Sequence changes in a nanobody against a LIM domain protein

The starting design was a nanobody (VHH) modelled with its CDR2 and CDR3 loops against a LIM zinc-binding domain-containing protein from Eumetazoa.

Target sequence: MPFTPAPQKKCQRCAKSVYQAEEKKDSNGKPWHKSCFTCTDCKKGLDSTTLTMHDDDIYCKSCYGKNYGPKGYGFGGGAGALTRTQ

Starting nanobody: EVQLVESGGGLVQPGGSLTLSCAASGFTIRNYSLAWYRQAPGKKRELVAGINLYGATLYMDSVKGRFTISRDNAKNSVYLQMNSLRAEDTAVYYCATRRGSSISEESYVKYMKLWGQGTLVTVSS

Structure prediction before any mutation:
Amino acid sequence: MPFTPAPQKKCQRCAKSVYQAEEKKDSNGKPWHKSCFTCTDCKKGLDSTTLTMHDDDIYCKSCYGKNYGPKGYGFGGGAGALTRTQ
Amino acid sequence: EVQLVESGGGLVQPGGSLTLSCAASGFTIRNYSLAWYRQAPGKKRELVAGINLYGATLYMDSVKGRFTISRDNAKNSVYLQMNSLRAEDTAVYYCATRRGSSISEESYVKYMKLWGQGTLVTVSS
Repeated sequence: MPFTPAPQKKCQRCAKSVYQAEEKKDSNGKPWHKSCFTCTDCKKGLDSTTLTMHDDDIYCKSCYGKNYGPKGYGFGGGAGALTRTQ
Repeated sequence: EVQLVESGGGLVQPGGSLTLSCAASGFTIRNYSLAWYRQAPGKKRELVAGINLYGATLYMDSVKGRFTISRDNAKNSVYLQMNSLRAEDTAVYYCATRRGSSISEESYVKYMKLWGQGTLVTVSS
């Protein structure tokens, strides 16, 4: 049987074709370009260990916590977010 | 206070053109995805075109090549340029927004949060 090319997958962020060499998959197995695999809010690059999903979109853990975490007394900068409590 | 307001609808002859505008107030569209939907009499509301916060676009086959969605973050507005209009394009057109970047029909069905009141487009001789 002759080989046939795999069907083209469409990137979740840009709706353009994703070839295997440039593909990243989210936690639901959906395809993204490597260049599109960035946090929706802060645009930093993601991988399978740093990604968090919400509403079929991708976020870094920091932005996910800011958008969907409880409001509190934390300071919003770096490692100092828990340096002070009320 | 947070709202979307569509404008630009009206009566137009077949083959004509019309530009719809959607102005947001009470929030900035910079970090939101937006879309246009339409509902013809007796039919369900359907997606027409979407644009995400990065500028990527999605068009339904029925309008591809005739309609163009665009956004202007500085004017806090999204637009739908409609060319080569047909009678079947007659509908109330709605603007809607959501957070997130996914540009798929499924995402635009599931996650739209804020809707405008609509603007009527009638294509008739």

Numbering runs sequentially along each chain, not by an antibody scheme, and residues are the nanobody's unless labelled as the target's. In CDR2, N52, Y54 and A56 met target R13, C14 and K43. In CDR3, R98, R99 and K110 formed salt bridges with target D57, D41 and D56, respectively. S101, S102 and Y111 added hydrogen bonds, while I103 lay along target Q12 to A15.

All structures were predicted, and the effect of each substitution was judged from the computed interface, not measured. Each design was made from, and compared with, the best so far, called the parent sequence.

1. Y54L/R99S/Y111V changed three contacts: Y54 lay against target R13 and K43, R99 paired with target D41, and Y111 met target D55 and D56. Predicted binding was reduced, and the parent sequence was kept. No reliable pose emerged. Losing a salt bridge and two aromatic rings could explain this, though their effects could not be separated.

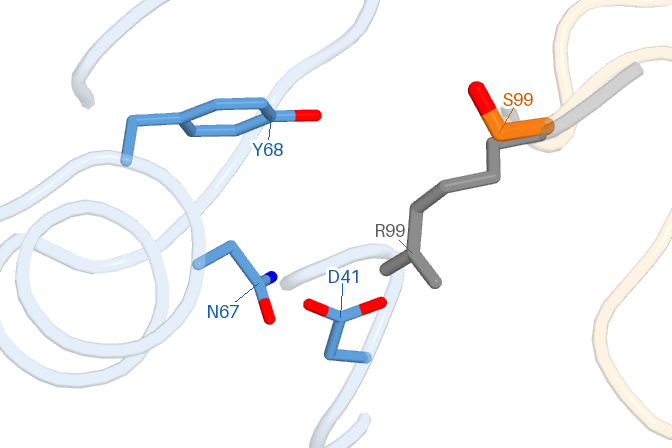
R99S overlaid on the parent's pose near target D41, N67 and Y68, with the old side chain gray, the new one orange and target residues blue. These views use one predicted model apiece and draw its polar contacts as dashes; the description keeps to bonds found in a majority of the models.

2. L53Y/I103L/Y111D altered L53, which grazed target T40, I103, which followed target Q12 to A15, and Y111, which hydrogen-bonded to target D56. The design scored below the parent sequence and was dropped. Its placement was uncertain, but an aspartate at 111 may have been repelled by target D55 and D56.

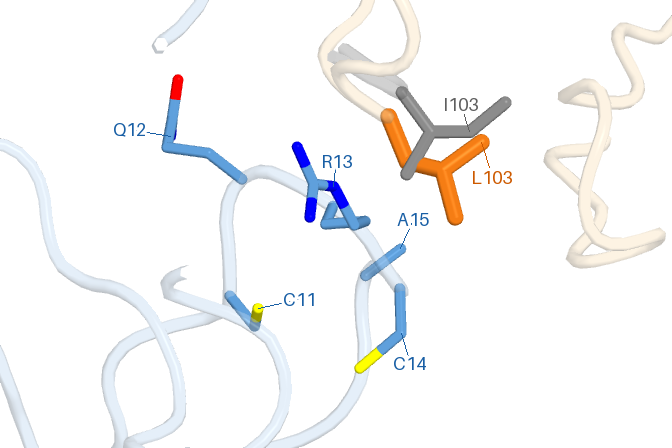
I103L overlaid on the parent's pose beside target C11 to A15.

3. N31H/S102N/S104T replaced S102, which hydrogen-bonded to target D56 and D57, and two residues without stable contacts. Predicted affinity rose sharply, and this became the parent sequence. N102 kept the bonds involving backbone atoms and traded the other bond to target D57 for one to target Q12, against which T104 now rested. H31 made no lasting contact. The longer amide and added methyl group probably helped by engaging target Q12, although neither was tested alone.

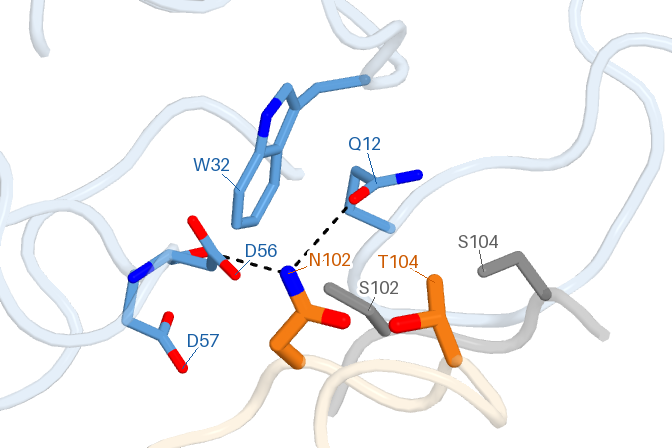
S102N and S104T with target Q12, W32, D56 and D57.

4. A56L/N102E/Y111F changed A56, next to target C14, N102, which linked target Q12, D56 and D57, and Y111, beside target D55 and D56. Predicted affinity fell steeply, and nothing was retained. The complex could not be modelled with confidence. Glutamate plausibly brought negative charge too near the target's aspartates, and leucine may have crowded target C14.

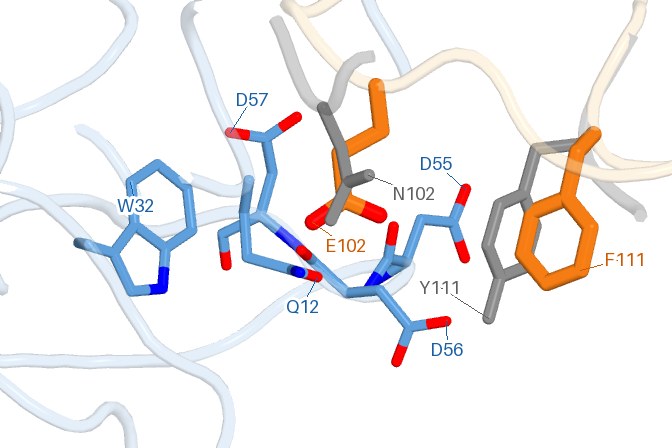
N102E and Y111F overlaid on the parent's pose near target Q12, D55, D56 and D57.

5. R98H replaced the arginine that paired with target D57. Predicted binding was essentially unchanged, so the parent sequence stayed. H98 found no stable partner, suggesting that this salt bridge contributed little here. Exposed ion pairs often gain little over contact with water.

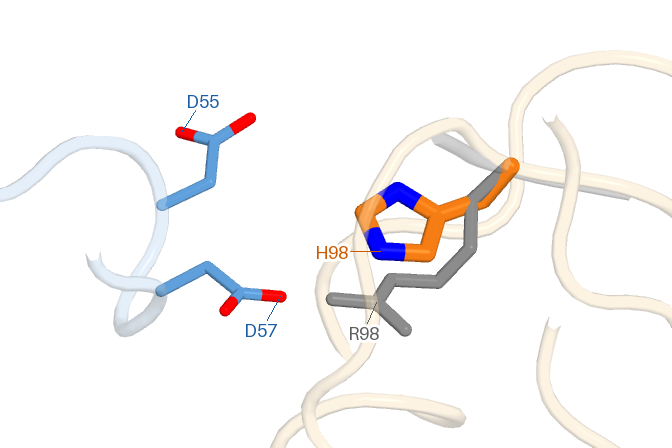
R98H with target D55 and D57.

6. Y54F/R98N removed the hydroxyl from the ring against target R13 and K43, along with the salt bridge to target D57. The design scored above the parent sequence and replaced it. F54 kept both ring contacts, while N98 only brushed target D55. The hydroxyl appeared dispensable, but the contacts did not explain the gain.

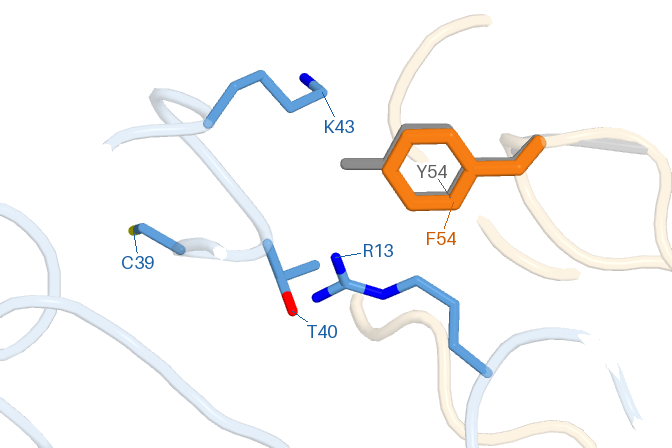
Y54F with target R13, C39, T40 and K43.

7. R99T/I103N/T104Q altered the salt bridge to target D41, the hydrophobic contact with target R13 to A15, and the contact with target Q12. Predicted binding was greatly reduced, and the design was discarded. No dependable pose was found. Threonine lacks arginine's charge and reach, and asparagine is a polar substitute for isoleucine, so either may have removed an anchor.

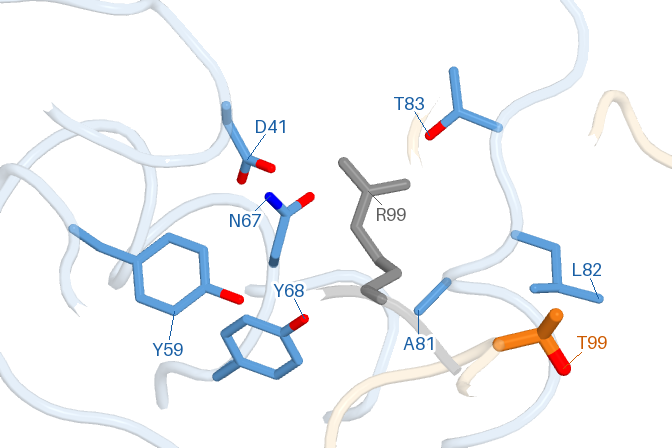
R99T overlaid on the parent's pose near target D41, Y59, N67 and Y68.

8. L53S/N98R/V109I changed L53 and N98, which lightly touched target T40 and D55, respectively, and V109, which had no regular partner. Predicted affinity rose, and all three were carried forward. The nanobody shifted, and R98 regained target D57 while bonding to the backbone of target D55. H31 now met target D41, R99 hydrogen-bonded to target N67, and N102 pressed against target D56. Neither S53 nor I109 held a contact, so the gain may have come from the new fit as a whole.

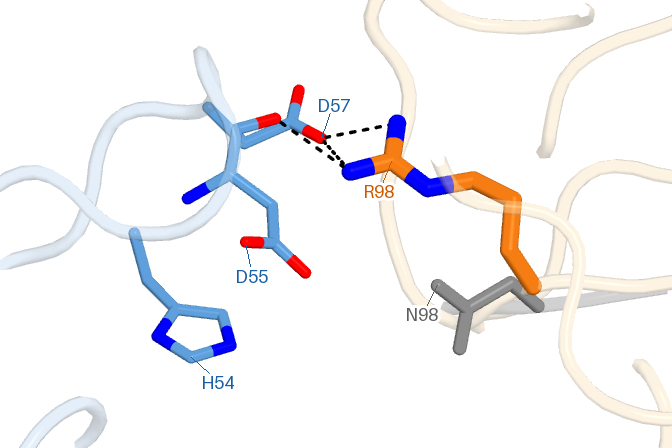
N98R with target H54, D55 and D57.

9. H31K/R98Y/N102A replaced H31, against target D41, R98, bonded to target D55 and D57, and N102, bonded to target Q12, D56 and D57. The design scored far below the parent sequence and was set aside. In a shifted pose, K31 still met target D41, but Y98 only skimmed target D57, and A102 kept just its backbone bond to that residue. The lost polar contacts probably outweighed gains elsewhere, including a salt bridge from E106 to target K30.

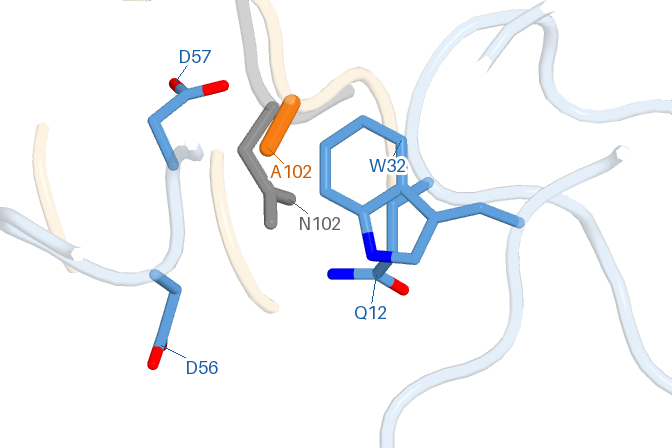
N102A with target Q12, W32, D56 and D57.

10. Y108L changed a CDR3 residue with no persistent target contact. Predicted binding was improved, making this the parent sequence. L108 did not engage the target either, so the contacts offered no explanation, though an effect on the loop's shape is possible.

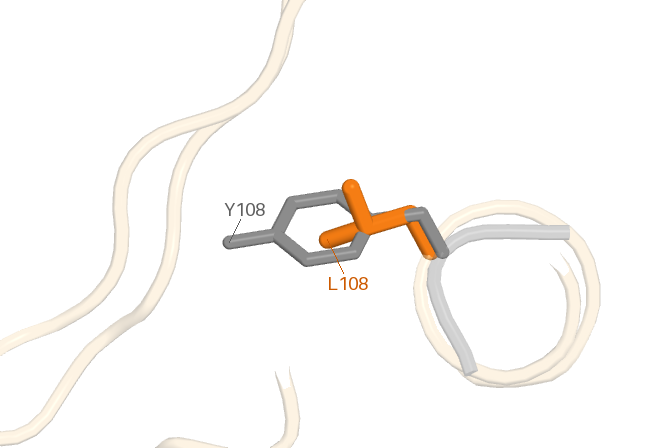
Y108L, with the earlier nanobody overlaid on the new pose and no target residue near enough to draw.

11. H31N/N102S restored two starting residues where H31 touched target D41 and N102 spanned target Q12, D56 and D57. Predicted affinity fell sharply, and the parent sequence stood. N31 lost target D41, S102 bonded to target D56 and D57 but not Q12, and I103 slipped off target A15. This supported a role for H31, N102 or both in the gain of design 3.

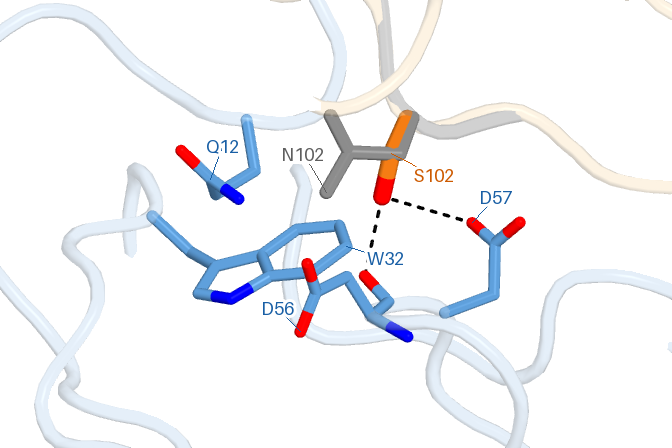
N102S with target Q12, W32, D56 and D57.

12. G26Y/F27V/G100H changed G26, which had no stable contact, its CDR1 neighbor F27, which leaned on target F75, and G100, which lay just within reach of target T40, D57 and Y59. Predicted binding was much reduced, and none was kept. V27 lost target F75. H100 engaged target D57 and the backbone of target D55, while R98 gave up both and formed a salt bridge with target D55. Bulk at 100 may thus have displaced a neighbor as the smaller valine weakened CDR1 packing.

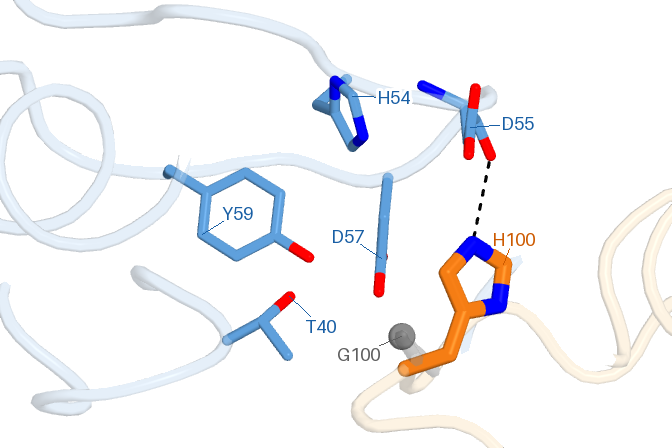
G100H with target T40, H54, D55, D57 and Y59.

13. Y32L/T104S shrank a CDR1 residue resting on target F75 and a CDR3 residue resting on target Q12. The design scored below the parent sequence, which was retained. L32 lost its contact and S104 scarcely reached target Q12, while H31 and F54 let go of target D41 and T40, respectively. New contacts at R99, N102 and E106 apparently could not offset the looser packing.

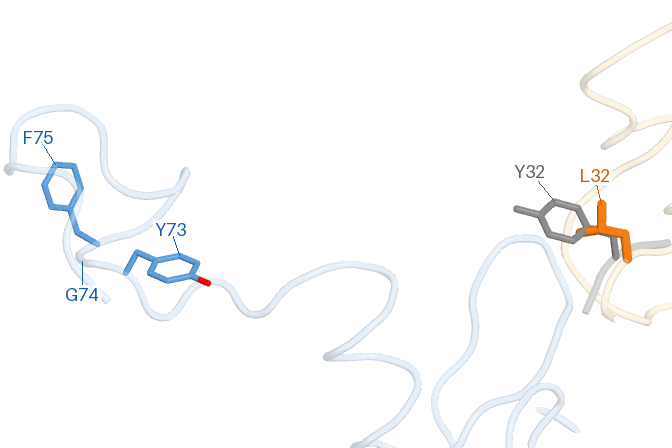
Y32L with target Y73, G74 and F75.

14. T57I/G100E/N102G altered T57, marginally touching target A15, G100, near target T40, D57 and Y59, and N102, bonded to target Q12, D56 and D57. Predicted affinity fell a long way, and the design was dropped. Its pose was unresolved. Glutamate near target D57 could have been repelled, and glycine at 102 would remove the amide and loosen the loop.

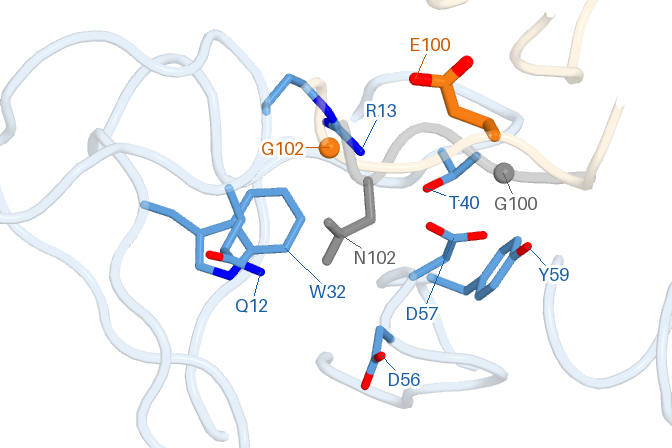
N102G and G100E with target Q12, T40, D56, D57 and Y59.

15. I103L/Y111F/L114T changed I103, along target Q12 to A15, Y111, on target D55 and D56, and L114, against target F75. The design scored about level with the parent sequence and was not adopted. L103 lost only target R13, F111 kept its packing without the hydrogen bond, and T114 lost target F75, while N102 settled against target Q12. Tolerance of I103L and Y111F here suggested that their companions caused the losses in designs 2 and 4, though the parent sequences differed.

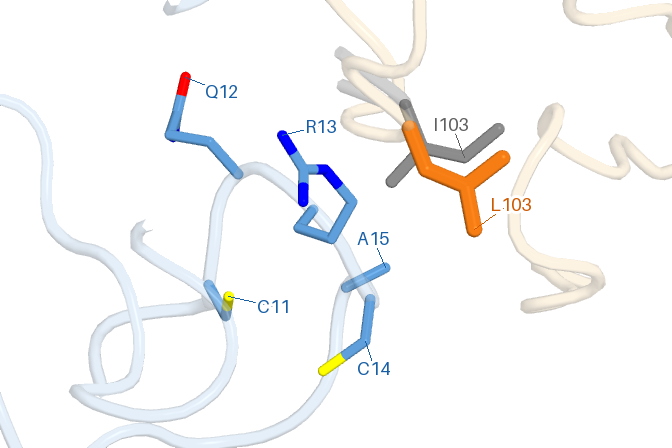
I103L with target C11 to A15.

16. H31R/Y32H/N102A replaced H31, on target D41, Y32, on target F75, and N102, between target Q12, D56 and D57. Predicted binding was reduced, leaving the parent sequence in place. R31 gained a salt bridge to target D41, as did E106 to target K30. However, H32 lost target F75, A102 lost the hydrogen bonds to target Q12 and D56, and S101 lost one to target T40. The added ion pairs seemingly did not compensate.

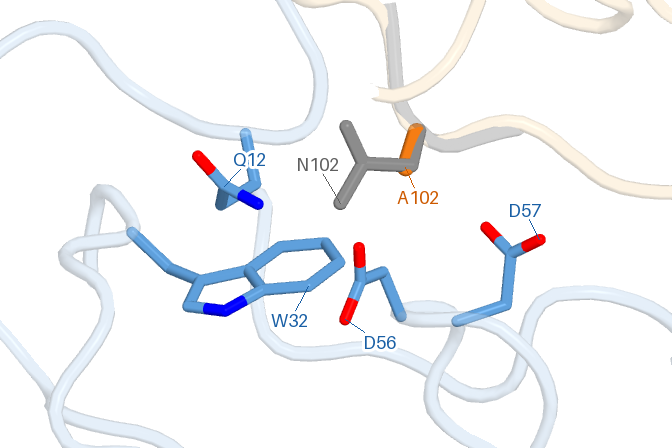
N102A beside target Q12, W32, D56 and D57.

Design 10 was the best overall, scoring far above the start with a confidently predicted interface. It carried N31H/L53S/Y54F/S102N/S104T/Y108L/V109I.

Final nanobody: EVQLVESGGGLVQPGGSLTLSCAASGFTIRHYSLAWYRQAPGKKRELVAGINSFGATLYMDSVKGRFTISRDNAKNSVYLQMNSLRAEDTAVYYCATRRGSNITEESLIKYMKLWGQGTLVTVSS

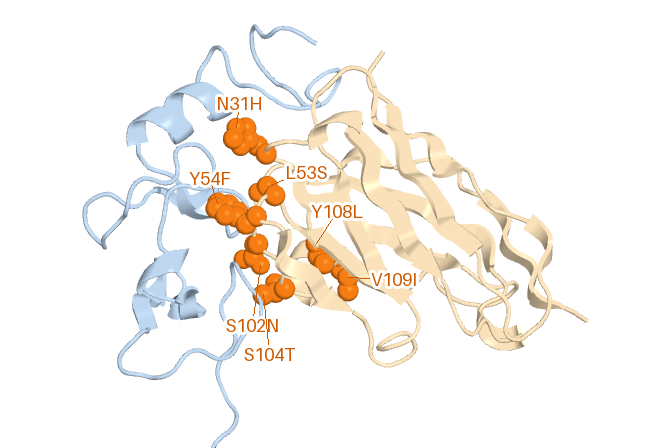
The final complex, with the target pale blue, the nanobody pale orange and side chains that differ from the start as orange spheres.

The predictions favored a CDR3 that joined the target's Q12 to A15 loop to its acidic D55 to D57 stretch. S101 and N102 supplied hydrogen bonds, an aliphatic residue at 103 lay along the loop, and T104 covered target Q12. Every design that replaced N102 scored lower, though always with other substitutions present. R99 and H31 met target D41, while R98 suited the acidic stretch but was dispensable in an earlier pose.

Around this core, the predictions favored aromatic rings at 27 and 32 for target F75, at 54 for target R13 and K43, and at 111 for target D55 and D56, with no apparent need for a hydroxyl at 54 or 111. On the evidence of combined substitutions, they disfavored acidic residues at 100, 102 or 111, bulk in place of G100 or A56, a polar residue at 103, and trading packing or hydrogen bonds for extra salt bridges.